Fitting a helical minibinder to a pocket of dihydrofolate reductase

A pocket that mixes oily walls with charged groups poses a double problem: a binder must cover the nonpolar surface while finding partners for the polar atoms it cuts off from water. The target here was dihydrofolate reductase from Lentilactobacillus, and the binder was a helical protein of 74 residues. All structures and binding outcomes below were computed, and none came from an assay.

Target sequence: MLAFIWAEDANGLIGANGQLPWHLPDDMHYFKETTMGNTIISGSKTFRSYNRPLPGRENIVVSHQTDFPTGVKVIPSIEQLCDLIAQNPDKQYIVTGGANLFAQLRSKVDRLYRTKIEAEFSGDTYMPAIDYSLFELSKSVVGVVDGKNKYPHTFEVFDRK

Starting binder: QFSYVANYIRDDWFDAQKDVALKLGYSEEEALEKFNKFFDEKRKEFFGEKYKDKSYDEVKELFRKAFEKNLKEQ

Structure prediction before any mutation:
């Protein structure tokens, strides 16, 4: 089963100069809880921004290159990635980015883990368009706004119809 | 390409390491500002070739020590 996880602002912004322009600890905890014990997938440029496998999760990079750290599984194409996913129907594969990998896989994704942040930030990277008419909102949890989590936010799960 | 995961790392490390700044008398908001500035300044070093063979937790601890040293030199 293929899923995406990301957080976006009111305008679909997912990044600014290689960073998120917000600090939202509850989204960090949600990311950890959602991905832990699953397989995470990133593009090569995205992976090289942190260049280490995250602990407690299988780490896959989609790339024709082979110069990645020990503990990373390298898959050379979208086709081979989709073959792997089809061969393991009981596993959840969660794409963590970047924008190009989301765009390449959006026609095949089964589930969307979207954190919607009800604020506007300045940045340079946006979530590729998703046709939400193909999905049903299956879960929506309004996040708690407090001294550490300063922006209104909602954790949403969409399932493909 | 920007990475949601890189920001997860930044926030995970801040949550674990903010006490270094708090013990020096900074507010949590001041600690976050200083940590994010230092993280951005040092990310190419700590996520580059110099520490390529180090684990996630090893680099996290090396970063904590470097952050503490930076704060004490201010």
């Amino acid at each position: 089963m293929l899923a995406f996880i990301w957080a976006e602002d009111a305008n679909g912004l997912i990044g600014a100069n290689g960073q998120l322009p917000w600090h939202l600890p509850d989204d960090m905890h949600y990311f950890k809880e959602t991905t832990m014990g699953n397989t995470i997938i990133s593009g090569s440029k995205t992976f090289r921004s942190y260049n280490r496998p995250l602990p407690g999760r299988e780490n896959i990079v989609v790339s024709h290159q082979t110069d990645f750290p020990t503990g990373v599984k390298v898959i050379p194409s979208i086709e081979q990635l989709c073959d792997l996913i089809a061969q393991n129907p009981d596993k959840q594969y969660i794409v963590t980015g970047g924008a190009n990998l989301f765009a390449q896989l959006r026609s095949k994704v089964d589930r969307l883990y979207r954190t919607k942040i009800e604020a506007e930030f300045s940045g340079d990277t946006y979530m590729p368009a998703i046709d939400y008419s193909l999905f049903e909102l299956s879960k929506s949890v309004v996040g708690v706004v407090d001294g550490k989590n300063k922006y209104p936010h909602t954790f949403e799960v969409f399932d493909r119809k | 390409q920007f990475s949601y995961v890189a920001n997860y790392i930044r926030d995970d490390w801040f949550d674990a390491q903010k006490d270094v700044a708090l013990k020096l008398g900074y507010s949590e908001e001041e600690a976050l500002e200083k940590f994010n500035k230092f993280f951005d300044e040092k990310r190419k070093e700590f996520f580059g070739e110099k520490y390529k063979d180090k684990s996630y937790d090893e680099v996290k601890e090396l970063f904590r020590k470097a952050f503490e040293k930076n704060l004490k030199e201010q």

The binder's first helix lay in the pocket. Its Y4 sat among target I5, W6, A7, L20 and F31 and hydrogen-bonded to target D27, while the other helices met the rim. Each candidate was made from the best design so far, called the parent, and compared with it. Edits always name binder residues.

The first candidate carried Y8D. In the first helix, binder Y8 lay against target M28, F31, K32 and L54. The edit was modeled to impair binding severely, and no reliable pose emerged. A short, charged aspartate probably could not replace an aromatic ring on this largely nonpolar wall.

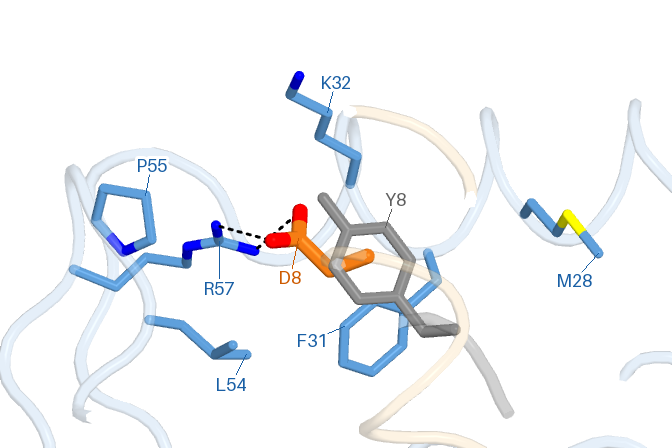
Y8D with target M28, F31, K32 and L54, the old side chain in gray, the new in orange and the target's residues in blue. Only one of the repeated predictions is pictured each time, with dashes for its possible hydrogen bonds; the description keeps to bonds found in a majority of the models.

The next combined V5L, L32V and F47D. Binder V5 nestled among target F31, Y50, L54 and T96, while in the second helix L32 touched target H23 and F47 rested on target Y50. The set was a large predicted downgrade, with no dependable pose. Crowding at position 5 or a charge beside target Y50 could have been responsible, but neither was tested alone.

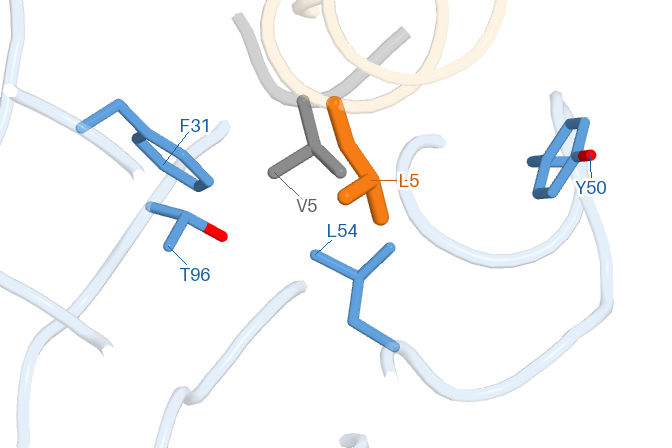
V5L with target F31, Y50, L54 and T96.

Y56W enlarged a third-helix ring that lay on target L54 and P55. With this edit, recognition was expected to continue about as before, and the parent stayed. The tryptophan leaned on target R52 and hydrogen-bonded to the backbone of target P53, apparently trading one set of rim contacts for a comparable one.

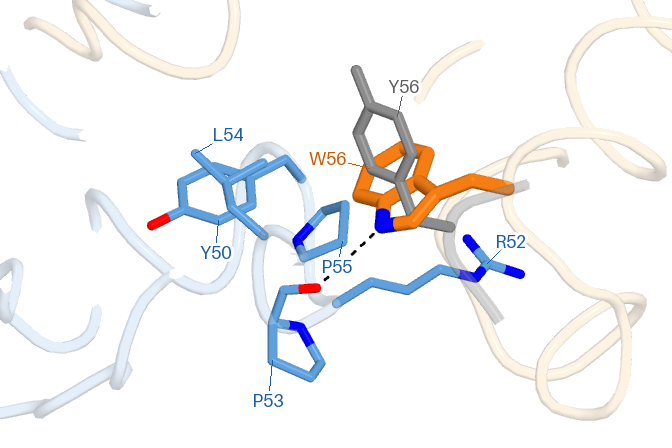
Y56W with target R52, P53, L54 and P55.

N7L, Y8D and D12E came together in the first helix. Binder N7 touched target Q19 and L20 and hydrogen-bonded to the latter's backbone, Y8 covered the wall around target F31, and D12 grazed target M28. In the model they impaired binding severely and left the pose uncertain. Y8D alone had done likewise, so little could be inferred about its companions.

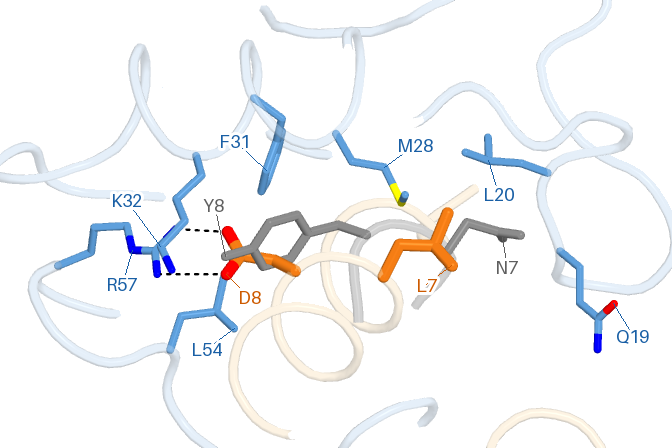
Y8D and N7L with target Q19, L20, M28 and F31.

Another candidate joined F2I, F14N and K52E. Binder F2 lay along target G18, Q19 and L20, whereas F14 only brushed target H23, and K52 target R52. The combination was computed to be roughly neutral and was dropped. The isoleucine met target G18 and S49, the asparagine found no lasting partner, and the glutamate stayed at the fringe of target R52, probably too loosely placed to profit from the opposite charge.

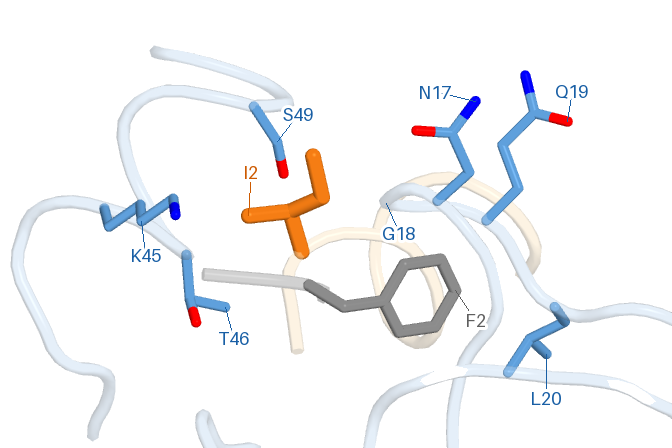
F2I with target G18, Q19, L20 and S49.

E29K reversed a second-helix charge that made only glancing contact with target K150. Predicted recognition was essentially unaltered, and the parent remained. The lysine made no persistent contact, suggesting that this peripheral charge mattered little.

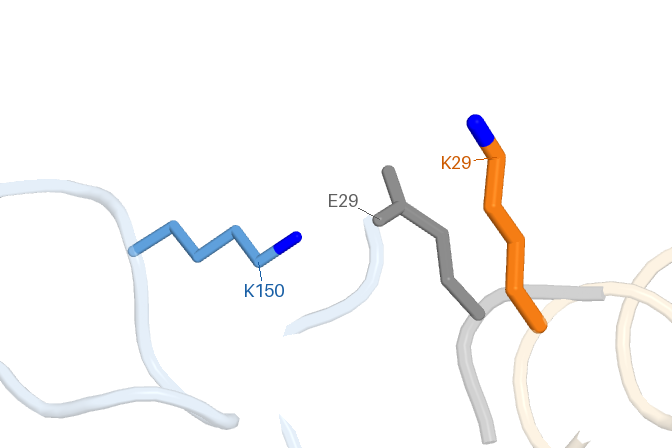
E29K with target K150.

Q1S, F2S and V5Y altered the binder's tip, where Q1 touched target A99, F2 followed the target loop at G18, and V5 sat beside target F31 and T96. Together they impaired modeled binding. Both serines merely skimmed the target, and the tyrosine reached toward target I40, S42, T46 and F47, keeping L54. Lost packing at the tip, excess bulk at position 5, or both may explain the decline.

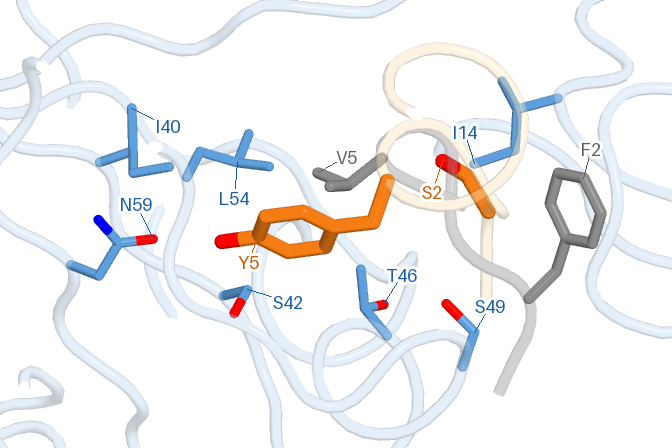
V5Y and F2S with target I14, I40, S42, T46 and L54.

Y8L, D11K and W13I followed. Binder Y8 covered target M28 and F31, D11 hydrogen-bonded to target H23, and W13 had no regular partner. This was a predicted downgrade, without a trustworthy pose. Leucine offers less surface than tyrosine, and lysine cannot accept a hydrogen bond as aspartate can, but their effects could not be separated.

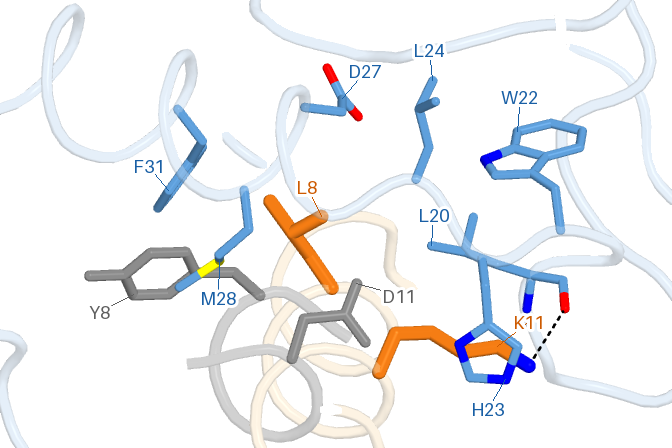
Y8L and D11K with target H23, M28 and F31.

I9T changed a first-helix residue resting on target Y50 and L54. Recognition was predicted to deteriorate, and the binder's placement became uncertain. Threonine keeps the branched shape but is smaller and more polar, so this patch probably favored a full hydrocarbon side chain.

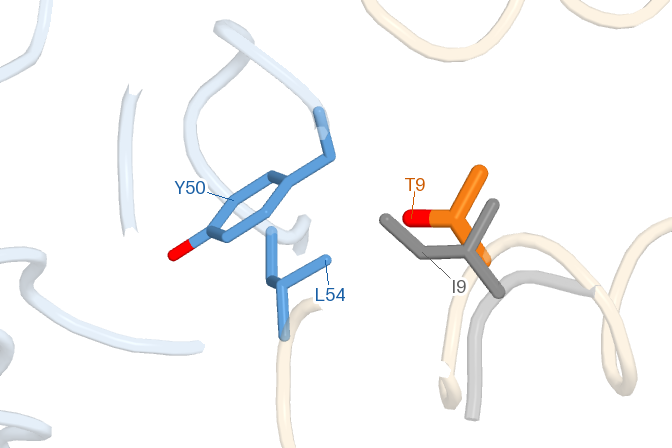
I9T with target Y50 and L54.

N7Q lengthened the binder amide that touched target Q19 and hydrogen-bonded to the backbone of target L20. It appeared to enhance binding in the model, and this candidate became the parent. The glutamine gave up that bond but spanned target L20 and M28. Binder Y8 gained a hydrogen bond to target R57, although D11 lost its bond to target H23. The added reach may have seated the helix better.

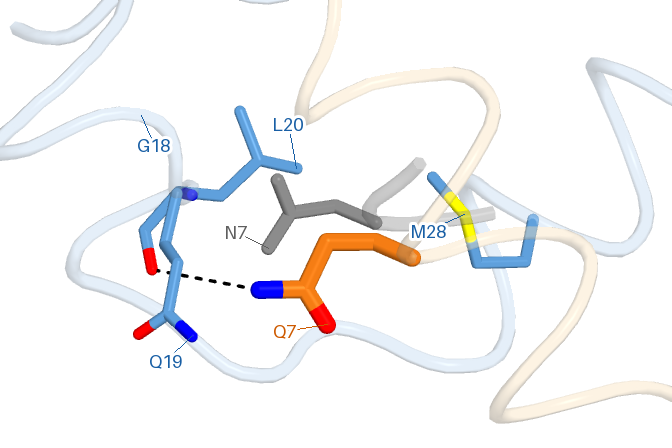
N7Q with target Q19, L20 and M28.

F2W enlarged a binder ring that now touched target G18. It was a neutral edit for predicted binding and was not kept. The tryptophan settled on target L20 instead, so the extra bulk seemed to be accommodated without reward.

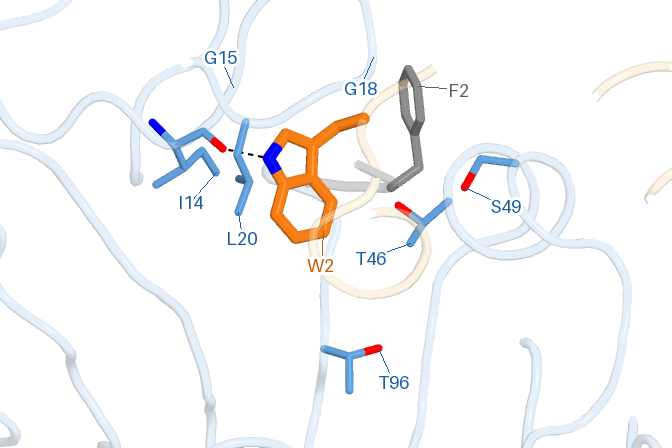
F2W with target G18 and L20.

Q17M, N36D and N70H changed one residue in each helix, none in sustained contact with the target. Recognition was predicted to improve, and all three passed into a new parent. The new side chains also stayed off the target, while binder D11 regained its hydrogen bond to target H23. An effect on the binder's own fold was possible, but the contacts singled out no edit as the cause.

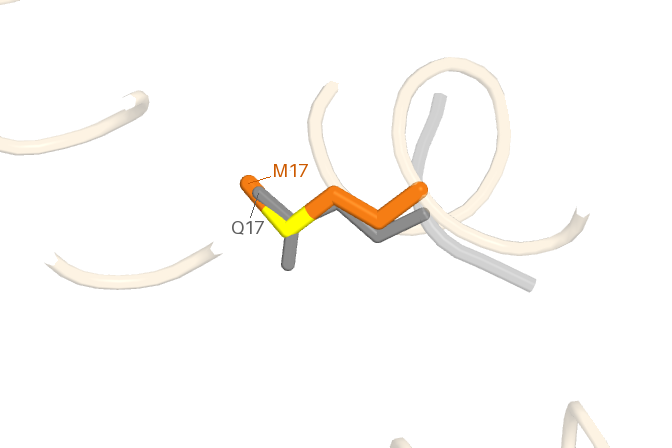
Q17M, with no target residue near enough to be drawn.

L32K put a charge where the binder's leucine rested on target H23. Modeled binding appeared largely unaffected, and the parent stood. The lysine only grazed the histidine, which implied that this rim contact was dispensable.

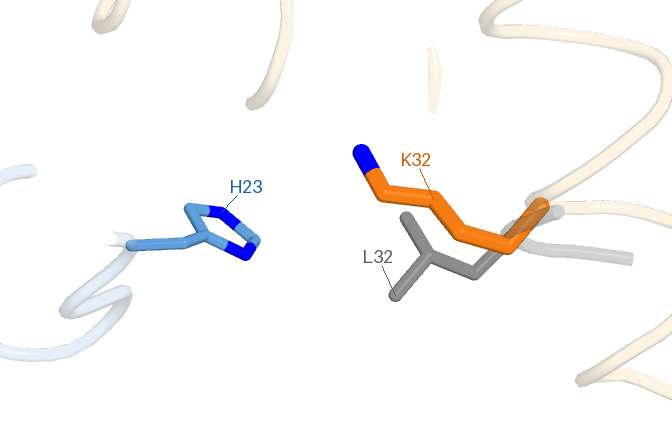
L32K with target H23.

F2M, V5P and L32I were then combined. Binder F2 touched target G18, V5 lay among target F31, Y50, L54 and T96, and L32 met target H23. The result was a computed downgrade. The methionine spread along the target loop from G15 to L20, the proline exchanged target L54 for T46, and the isoleucine left the target. Proline lacks a backbone NH and may have distorted the helix, though it was not tested alone.

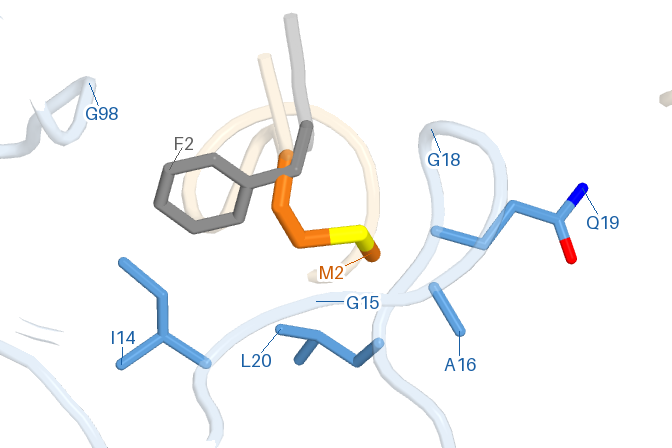
F2M with target G15, G18, Q19 and L20.

Y8I, E28F and L32R came next. Binder Y8 covered its wall and hydrogen-bonded to target R57, E28 formed a salt bridge with target K148, and L32 touched target H23. Recognition was expected to deteriorate. The isoleucine retained only target M28 and F31, the phenylalanine touched target K148 without a charge to pair with it, and the arginine stayed on target H23. The decline fitted the earlier losses whenever Y8 was replaced, but the missing salt bridge could also have contributed.

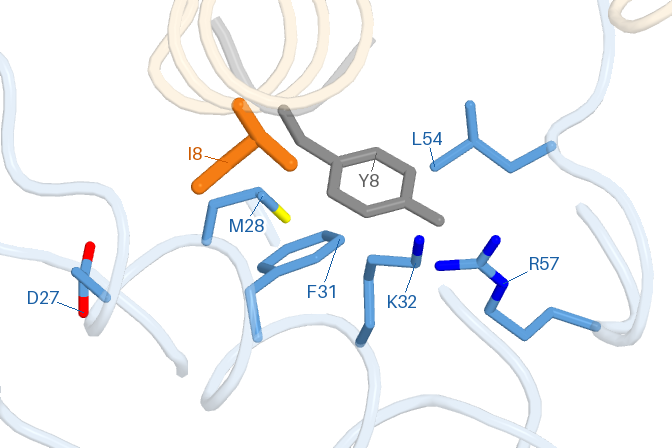
Y8I with target M28, F31, K32, L54 and R57.

W13F shrank a first-helix ring that had no stable contact with the target. It enhanced modeled binding and was carried forward. The phenylalanine likewise stayed clear, while binder S3 gained contact with target L20 and V5 shifted from target L54 to T46. The helix may have settled differently, but direct contacts did not explain the gain.

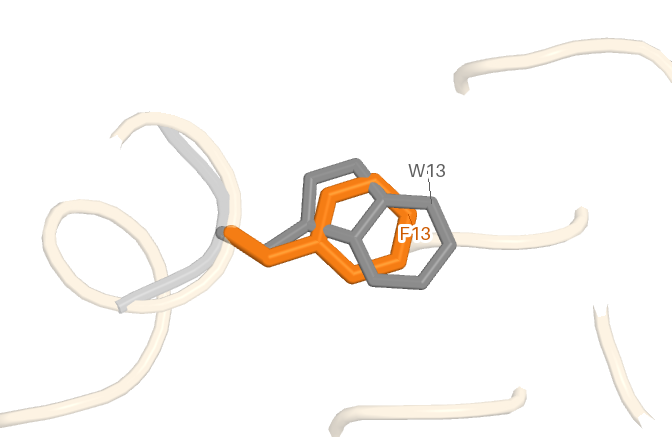
W13F, with no target residue near enough to be drawn.

F2L replaced a binder ring that by then lay against target G18, K45 and T46. It was roughly neutral for predicted binding, and the parent was retained. The leucine kept target K45 and T46, suggesting that an aromatic ring was unnecessary here.

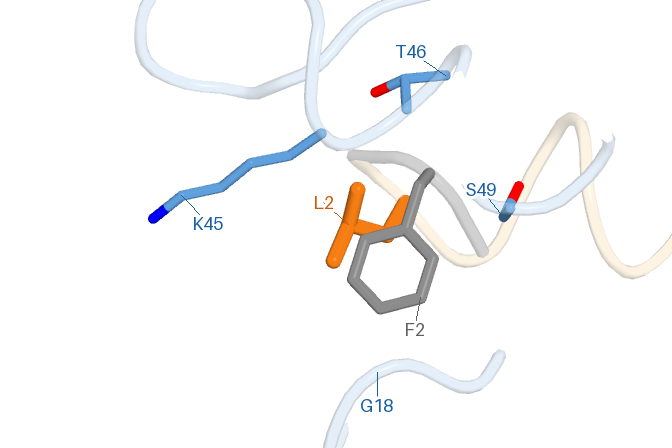
F2L with target G18, K45 and T46.

The best design carried N7Q, W13F, Q17M, N36D and N70H. Its predicted binding was far better than that of the starting binder, and its interface was modeled with confidence.

Final binder: QFSYVAQYIRDDFFDAMKDVALKLGYSEEEALEKFDKFFDEKRKEFFGEKYKDKSYDEVKELFRKAFEKHLKEQ

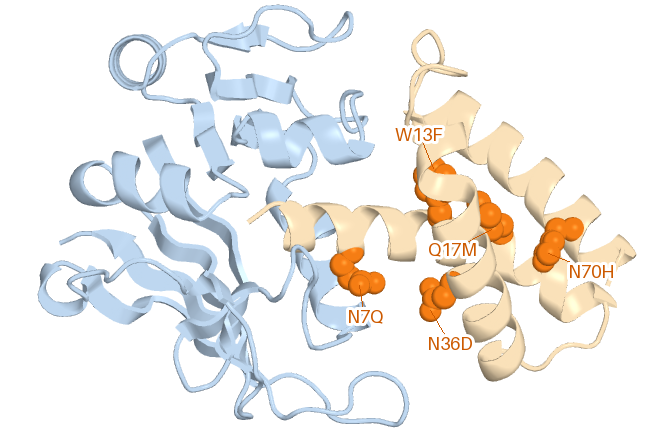
The final complex, with the target in pale blue, the binder in pale orange and the changed side chains as orange spheres.

For this target, the predictions favored a first helix that matched nonpolar surface and polar partners together. Binder Y4 filled the pocket and bonded to target D27, although no edit tested it. Position 8 favored tyrosine, with its ring on target M28, F31 and L54 and its hydroxyl available to target R57. Position 9 preferred isoleucine to threonine against target Y50 and L54, and position 7 preferred glutamine to asparagine across target L20 and M28. Valine remained the safest choice at position 5, though every alternative came with other edits. Binder D11, D12 and E28 supplied polar partners for target H23, K32 and K148, respectively, but their individual worth was not established.

Binder positions 2, 29, 32 and 56 tolerated some variation, and edits away from the interface, such as W13F, could improve predicted binding. The predictions argued most clearly against charge at position 8 and a smaller, polar residue at position 9, and more tentatively against aliphatic replacements for Y8 and bulk or proline at position 5.